The target is acetolactate synthase from Bacteroidota.

Target sequence: MKTIKQISIFLENQRGKLSDILTALKDENIEIQAASVADTIDYGILRLITSNQVKASELLSAKGHLVIINEVLAIEVESDTAAFANAIDVLTSGGCTINYLYTFHKAGKLVLIIRPSNLEKAEKVALSNGLNLIRGWE

Starting minibinder sequence: PSEEKKQEFADALVRFLSKQLGLDPQQEEVAARILHRPVRRFGSLEAFYYRTVANFGVDPEAGQEVLREFERQ

A model of the two together, with the target as the first chain:
């Protein structure tokens, strides 16, 4: 599958744990390329795309954090609203449900990080409609 | 469902997630702590189940038997 790794860190105590996580990544020279925070009443979820997902996962797990590696789609589009909307329309018209998404800019393009409810279906829909699924960027 | 049944369902779901994600015992304890409270707030075990598997990034079809067993009770 044309997916990338995302790390998801479950936060029991949001503010103190977030700072500790960021310091740990900084100390190991791991860059954060994209981040999203989902906050619930009872816990938070920090989702990260980093320069070294395996090292980040191992490091944070060793520090006692609940760290999950998930597969997500990374769709590169032109950096404008129309391109963003088209990518979403392709997925939803193809019967895909999006659990969450976040974005970042790289080299003048917009990268959409998407976790659909059915990853295999969403990959097929994206590829069938000519969306640019990427596995990395530089 | 009773509060006792909600807690039993949360425990079953934690065990399912632990197996699916390969959690060690310490991680499983964290998962248990973060799921213990929200199971009490949901109006149905089904809603709690789907929200939780989505948050953990686990295929909702993989855990359907866990959900079905508790819904029959």
């Amino acid at each position: 599958m044309k997916t990338i790794k995302q790390i998801s860190i479950f936060l029991e105590n949001q503010r103190g744990k977030l700072s500790d996580i960021l310091t740990a990544l900084k100390d190991e020279n791991i860059e954060i390329q994209a981040a999203s925070v989902a906050d619930t009443i009872d816990y938070g979820i920090l989702r990260l795309i980093t320069s070294n997902q395996v090292k980040a996962s191992e490091l944070l797990s060793a520090k006692g954090h609940l760290v999950i590696i998930n597969e997500v789609l990374a769709i590169e589009v032109e950096s404008d609203t129309a391109a963003f909307a088209n990518a979403i329309d392709v997925l939803t018209s193809g019967g895909c449900t999006i659990n969450y998404l976040y974005t970042f800019h790289k080299a003048g393009k917009l990268v959409l990080i998407i976790r659909p409810s059915n990853l295999e279906k969403a990959e097929k829909v994206a590829l069938s409609n000519g969306l640019n699924l990427i596995r990395g960027w530089e | 469902p009773s509060e006792e049944k909600k807690q039993e369902f949360a425990d079953a779901l934690v065990r399912f997630l632990s197996k699916q994600l390969g959690l060690d015992p310490q991680q499983e304890e964290v998962a248990a702590r973060i799921l213990h409270r929200p199971v009490r707030r949901f109006g149905s075990l089904e809603a709690f189940y789907y929200r939780t598997v989505a948050n953990f990034g686990v295929d909702p079809e993989a855990g359907q038997e866990v959900l079905r067993e508790f819904e029959r009770q």

Nothing here was tested at the bench: all structures and all effects on binding are a model's predictions.

The first variant carries I34L in the binder's second helix, where Ile34 packs against the target's Phe10, Glu12 and Tyr43. The calculation has no clear preference, so the starting design remains the running best. Leucine reaches the same partners, suggesting that this spot accepts either shape of hydrophobic side chain.

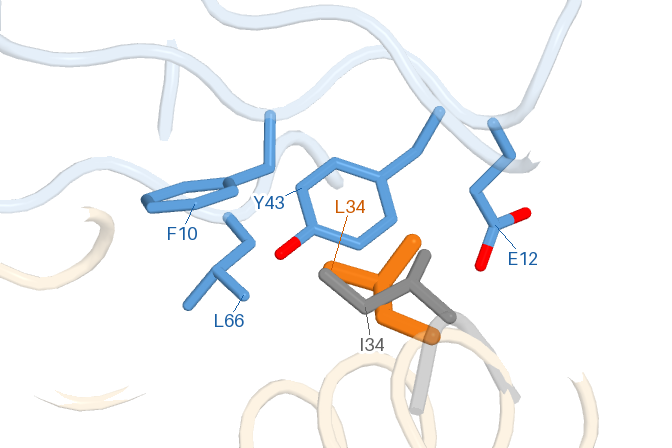
I34L near Phe10, Glu12, Tyr43 and Leu66, with the old side chain gray, the new one orange and target residues blue. Each close-up shows one of several predicted models, with close polar atoms joined by dashes; only those that persist from model to model count as bonds in the text.

Next door, L35F replaces a leucine that only grazes the target's Tyr43. This mutation is disfavored by the calculation and is dropped. The phenylalanine makes no lasting contact with the target. So small a change in contacts hardly explains the result, though the ring may fit poorly within the binder itself.

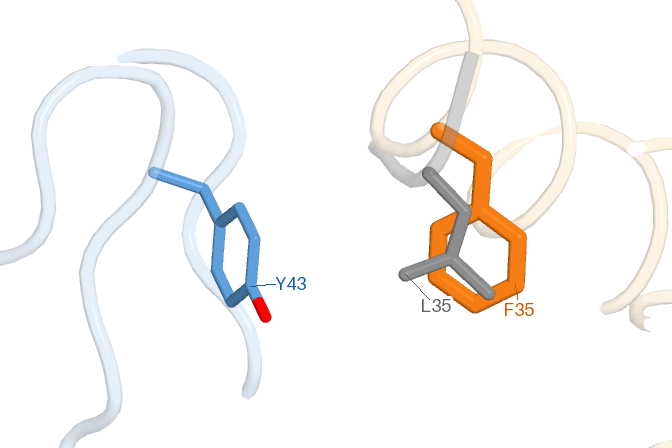
L35F beside the target's Tyr43.

The next variant combines E3L and N55D. Glu3, in the binder's first helix, has no stable contact with the target, while Asn55, in the third, hydrogen-bonds to the target's Tyr43 and packs against its Ile45. The calculation favors the pair, and both mutations enter the running best. Leu3 still makes no steady contact, and Asp55 keeps the asparagine's interactions. A negative charge may suit the neighborhood of the target's Arg47, but neither mutation is tried alone, so the credit cannot be assigned.

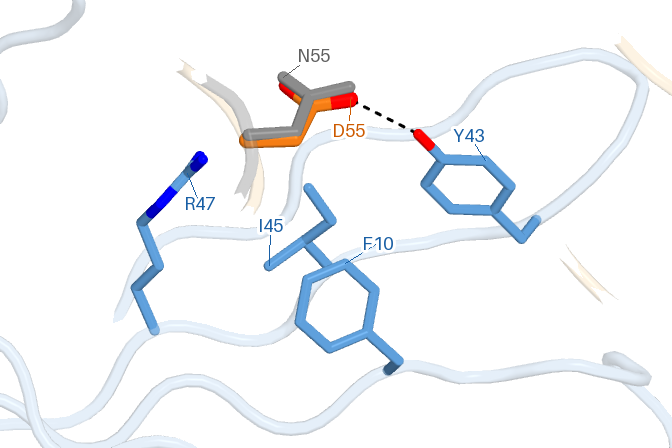
N55D with the target's Phe10, Tyr43, Ile45 and Arg47.

L21F changes a first-helix leucine that rests on the target's Ile68. It is favored by the calculation and joins the running best. Phe21 lies against the same isoleucine, while binder Asp55 gains a backbone hydrogen bond to target Arg47 and binder Asp59 a salt bridge to target Arg115. The broader ring may cover the hydrophobic surface more fully and settle the binder into a position that allows these distant contacts.

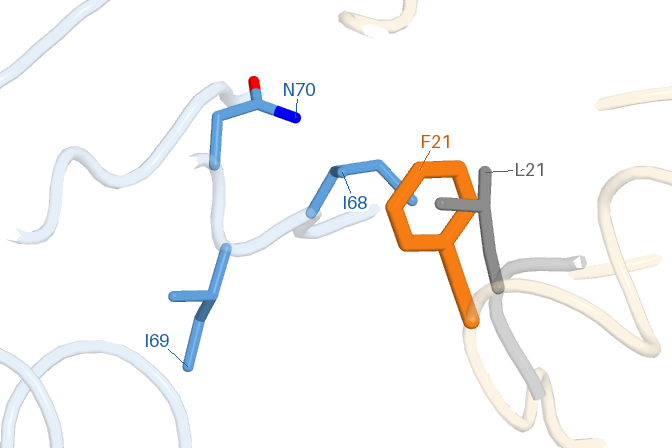
L21F with the target's Ile68, Ile69 and Asn70.

In the binder's third helix, Phe56 packs against the target's Phe10, Leu66 and Ile68 and makes a backbone hydrogen bond to its Asn70. The calculation disfavors F56L, so phenylalanine stays. Leucine keeps the other contacts but no longer reaches Leu66. Elsewhere, binder Ala54 loses touch with target Asn99, and binder Arg37 gains a hydrogen bond to the backbone of target Asp42. The smaller side chain probably underfills this hydrophobic patch.

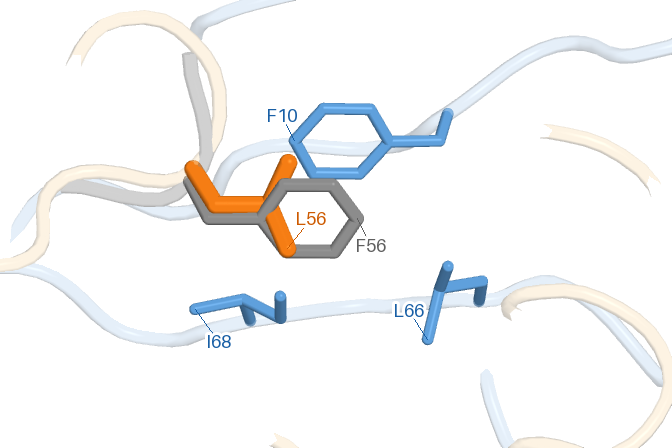
F56L with the target's Phe10, Leu66 and Ile68.

Q27D alters a second-helix glutamine that hydrogen-bonds to the target's Ser61 and lies against its Leu66. It is strongly disfavored and is discarded. The model can no longer place the binder with confidence, so new contacts cannot be read. Aspartate is shorter and charged, and may both fall short of the serine and sit badly beside the leucine.

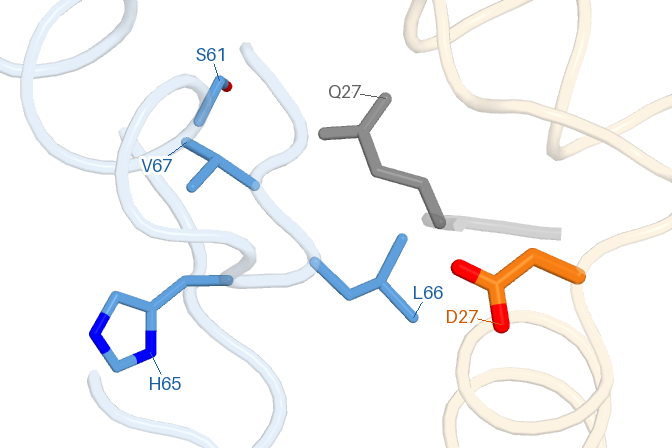
Q27D laid onto the earlier design's pose, with the target's Ser61, His65, Leu66 and Val67.

F56R puts arginine in place of the ring that contacts the target's Phe10, Leu66 and Ile68. The calculation disfavors it heavily, and the running best stands. No reliable binding arrangement emerges, plausibly because burying a charge among hydrophobic side chains is costly.

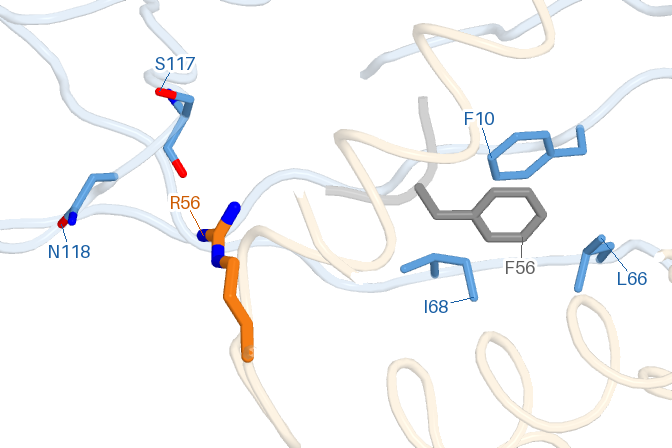
F56R overlaid on the earlier design's pose, with the target's Phe10, Leu66, Ile68, Ser117 and Asn118.

In the loop after the binder's third helix, D59N removes the charge that pairs with the target's Arg115. The variant is neither favored nor disfavored, and Asp59 is retained. Asparagine merely brushes the target's Arg115, Ser117, Asn118 and Leu119. The salt bridge apparently contributes little, as is common for ion pairs exposed to water.

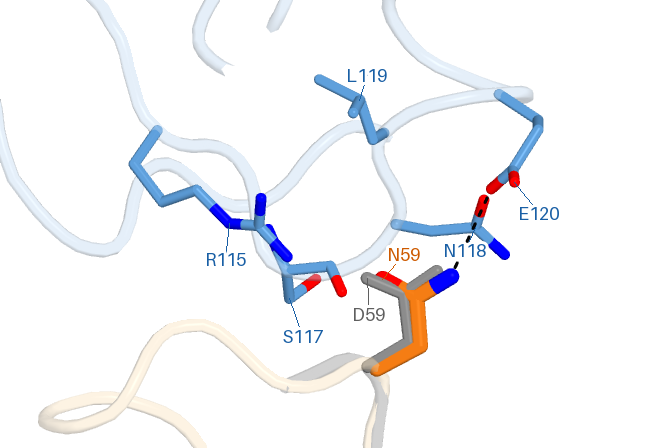
D59N near the target's Arg115, Ser117, Asn118 and Leu119.

A31Q and F56Q come together. Binder Ala31, in the second helix, just skims the target's Leu66, whereas Phe56 packs on that leucine and on the target's Phe10 and Ile68. This combination is strongly disfavored by the calculation and is set aside. The binder's placement becomes uncertain. Losing the ring would fit the other results at position 56, but crowding by Gln31 could also contribute.

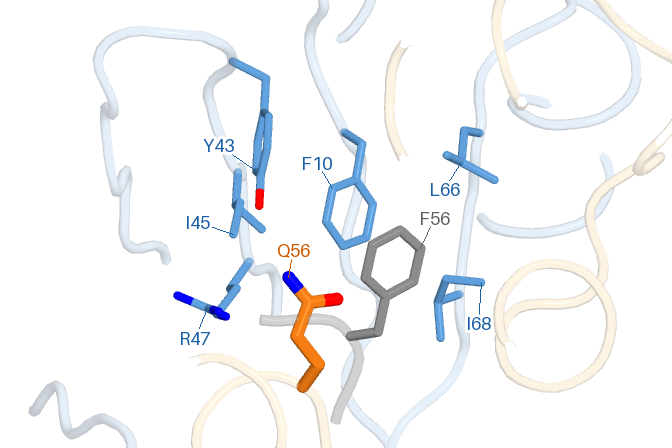
F56Q laid onto the earlier design's pose, with nearby target residues including Phe10, Leu66 and Ile68.

Q26R lengthens a second-helix residue that makes glancing contact with the target's Gly64. The calculation is indifferent, leaving the running best unchanged. Arginine does pack against Gly64, but a glycine offers little surface, which may be why the closer contact earns nothing.

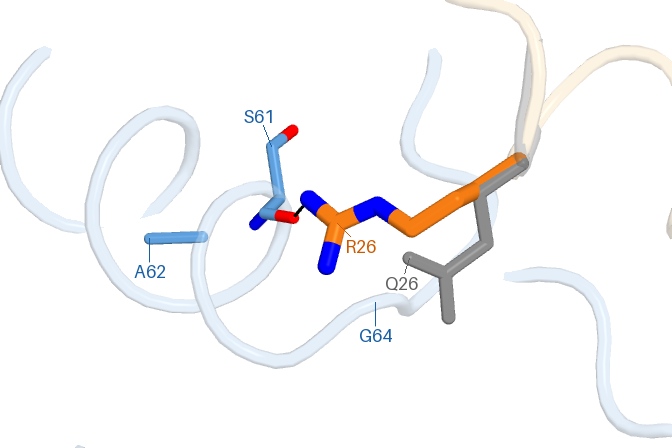
Q26R with the target's Ser61, Ala62 and Gly64.

With F56N, a small amide replaces the binder's ring on the target's Phe10, Leu66 and Ile68. It is disfavored by a wide margin, and Phe56 is kept. The predicted complex is too uncertain to interpret. Because asparagine is neutral, charge is evidently not the only problem here: the position appears to need hydrophobic bulk.

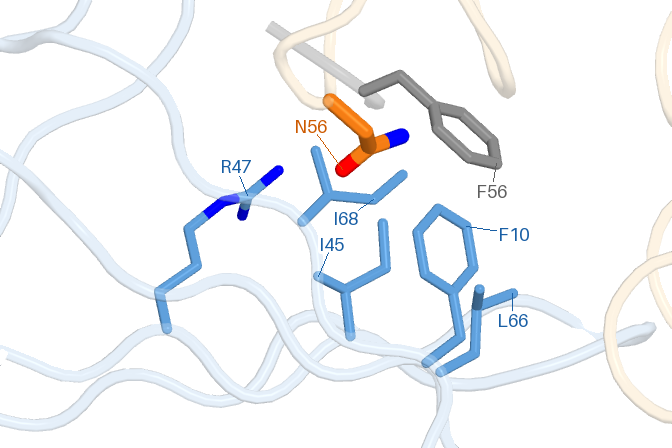
F56N with the target's Phe10, Ile45, Arg47, Leu66 and Ile68.

Binder Arg33, in the second helix, forms a salt bridge with the target's Glu12. R33K comes out level with the running best and is not adopted. Lysine preserves the bridge and packs against Glu12, while binder Val30 loses its contact with that glutamate. Either positive side chain seems to serve.

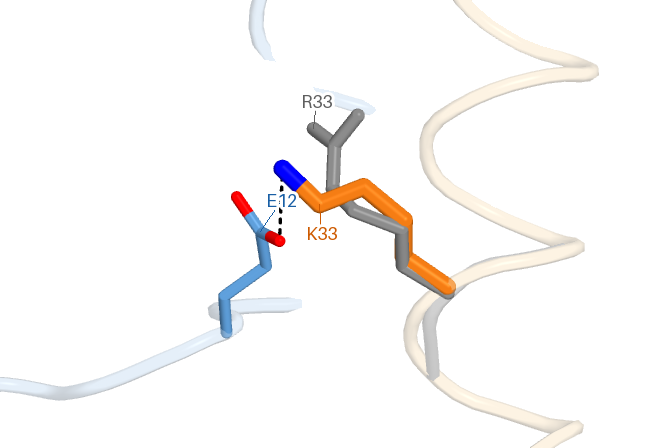
R33K with the target's Glu12.

Q26V substitutes a short, branched side chain for the binder glutamine at the edge of the target's Gly64. The calculation leans neither way, so glutamine remains. Valine makes similarly faint contact. Together with the arginine result, this suggests a tolerant position on the rim of the interface.

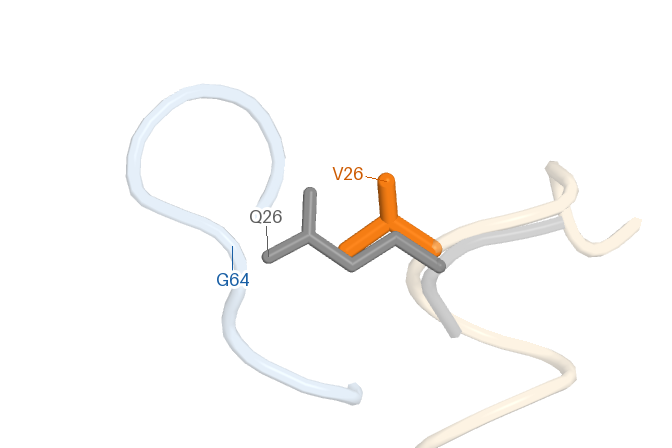
Q26V beside the target's Gly64.

L23A and Q26S shorten both Leu23, which packs on the target's Leu66 from the loop between the binder's first two helices, and Gln26, which grazes the target's Gly64. The calculation strongly disfavors this variant, and neither mutation is kept. It yields no dependable placement on the target. Since position 26 tolerates arginine and valine, lost hydrophobic packing at Leu23 is the likelier cause, although the mutations are not separated.

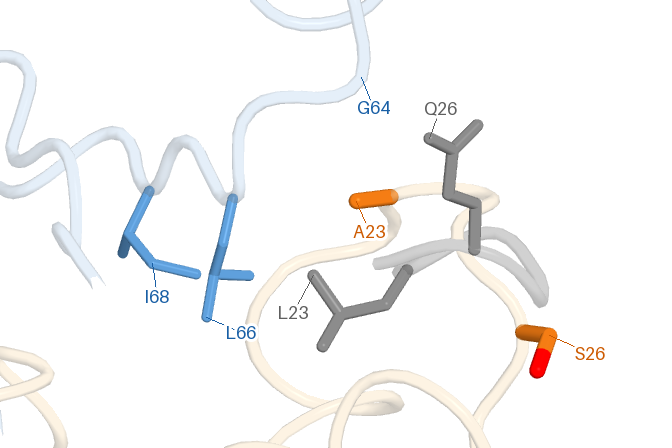
L23A and Q26S overlaid on the earlier design's pose, with the target's Gly64, Leu66 and Ile68.

D59I makes the binder's salt-bridge partner for target Arg115 hydrophobic. The result is a tie, and the running best holds. Isoleucine only skims the target's Ser117, while binder Ala54 parts from target Asn99 and binder Asp55 loses its backbone bond to target Arg47. These contacts, too, look dispensable.

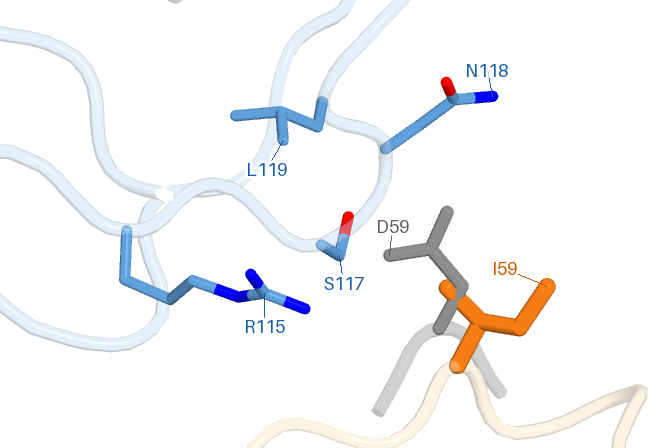
D59I with the target's Arg115, Ser117, Asn118 and Leu119.

In the binder's third helix, R51K changes an arginine that lightly touches the target's Thr40. It makes no appreciable difference to the calculation and is not carried forward. Lysine brushes the target's Thr40 and Tyr43, so the swap probably just trades one peripheral positive charge for another.

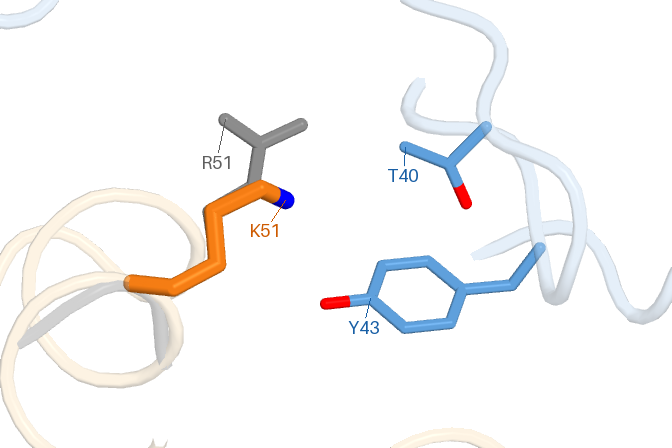
R51K with the target's Thr40 and Tyr43.

R37K makes the same exchange in the binder's second helix, where Arg37 is in marginal contact with the target's Asp42. Neither version is preferred, and arginine stays. Lysine packs against Asp42 more closely, but both offer a positive charge near this acidic residue, which may explain their equivalence.

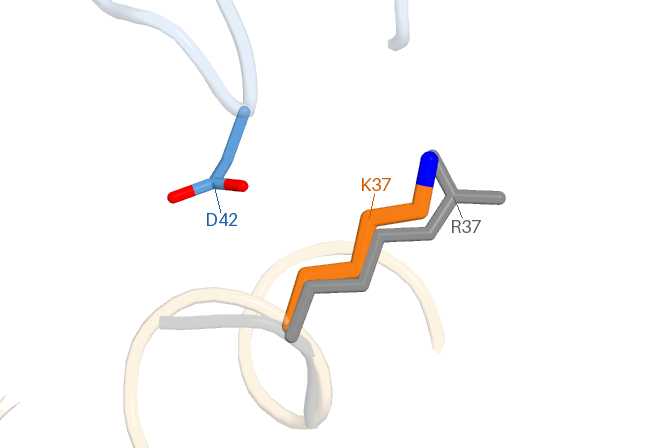
R37K with the target's Asp42.

P38S replaces a proline within the binder's second helix that packs against the target's Asp42. The calculation favors serine, which becomes part of the running best. Ser38 keeps the contact, binder Arg37 now hydrogen-bonds to the backbone of Asp42, and binder Arg41 packs against that aspartate. Proline lacks the amide hydrogen needed for helical hydrogen bonding, so removing it may let the helix settle more closely against the target's loop.

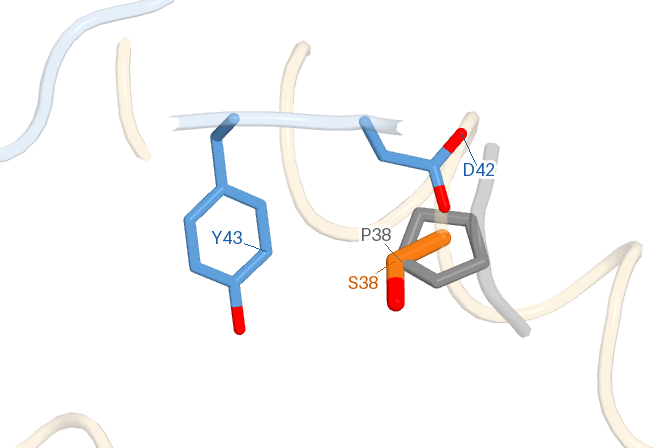
P38S with the target's Asp42 and Tyr43.

D59W installs a large aromatic residue where binder Asp59 pairs with the target's Arg115 and packs on its Asn118. The calculation rates the variant about equal, so aspartate is retained. Tryptophan lies against the target's Arg115, Ser117 and Leu119, and binder Gln26 settles onto target Gly64. However, binder Ala54 and Asp55 lose their respective contacts with target Asn99 and Arg47. Gains may offset losses, or this loop position may simply matter little.

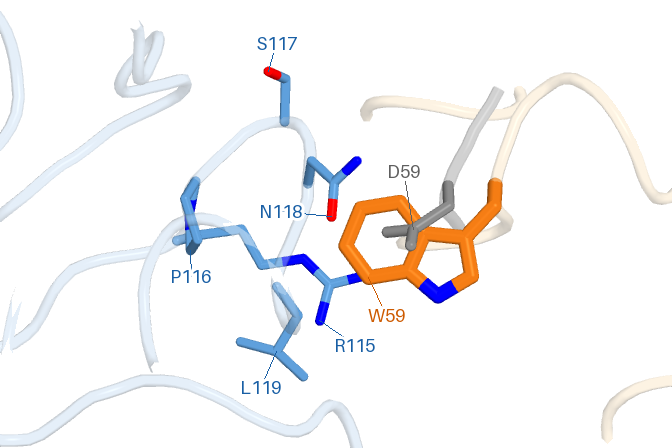
D59W with the target's Arg115, Pro116, Ser117, Asn118 and Leu119.

The best design overall carries E3L, L21F, P38S and N55D. The calculation strongly favors it over the start and predicts its interface with confidence.

Final sequence: PSLEKKQEFADALVRFLSKQFGLDPQQEEVAARILHRSVRRFGSLEAFYYRTVADFGVDPEAGQEVLREFERQ

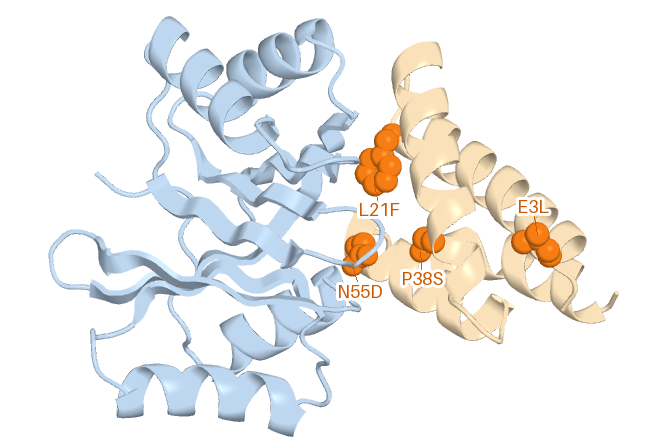
The final complex, with the target pale blue, the binder pale orange and side chains that differ from the start as orange spheres.

Above all, the predictions favor hydrophobic coverage of the target's Phe10, Leu66 and Ile68. On the binder, that means phenylalanine at positions 56 and 21, isoleucine or leucine at 34, and probably leucine at 23, with Val30 also resting on this patch. Around it, they favor binder Gln27, which hydrogen-bonds to the target's Ser61 and His65 backbone. Either arginine or lysine at 33 pairs with target Glu12, and serine is preferred to proline at 38, where flanking arginines engage target Asp42. Binder Asp55 bonds to target Tyr43, though its benefit is seen only together with Leu3.

Binder positions 26 and 59 accept varied chemistry, and 37 and 51 take either arginine or lysine, without predicted gain. The changes to avoid are a smaller, polar or charged residue at 56, aspartate at 27, phenylalanine at 35, and shortening 23 and 26 together.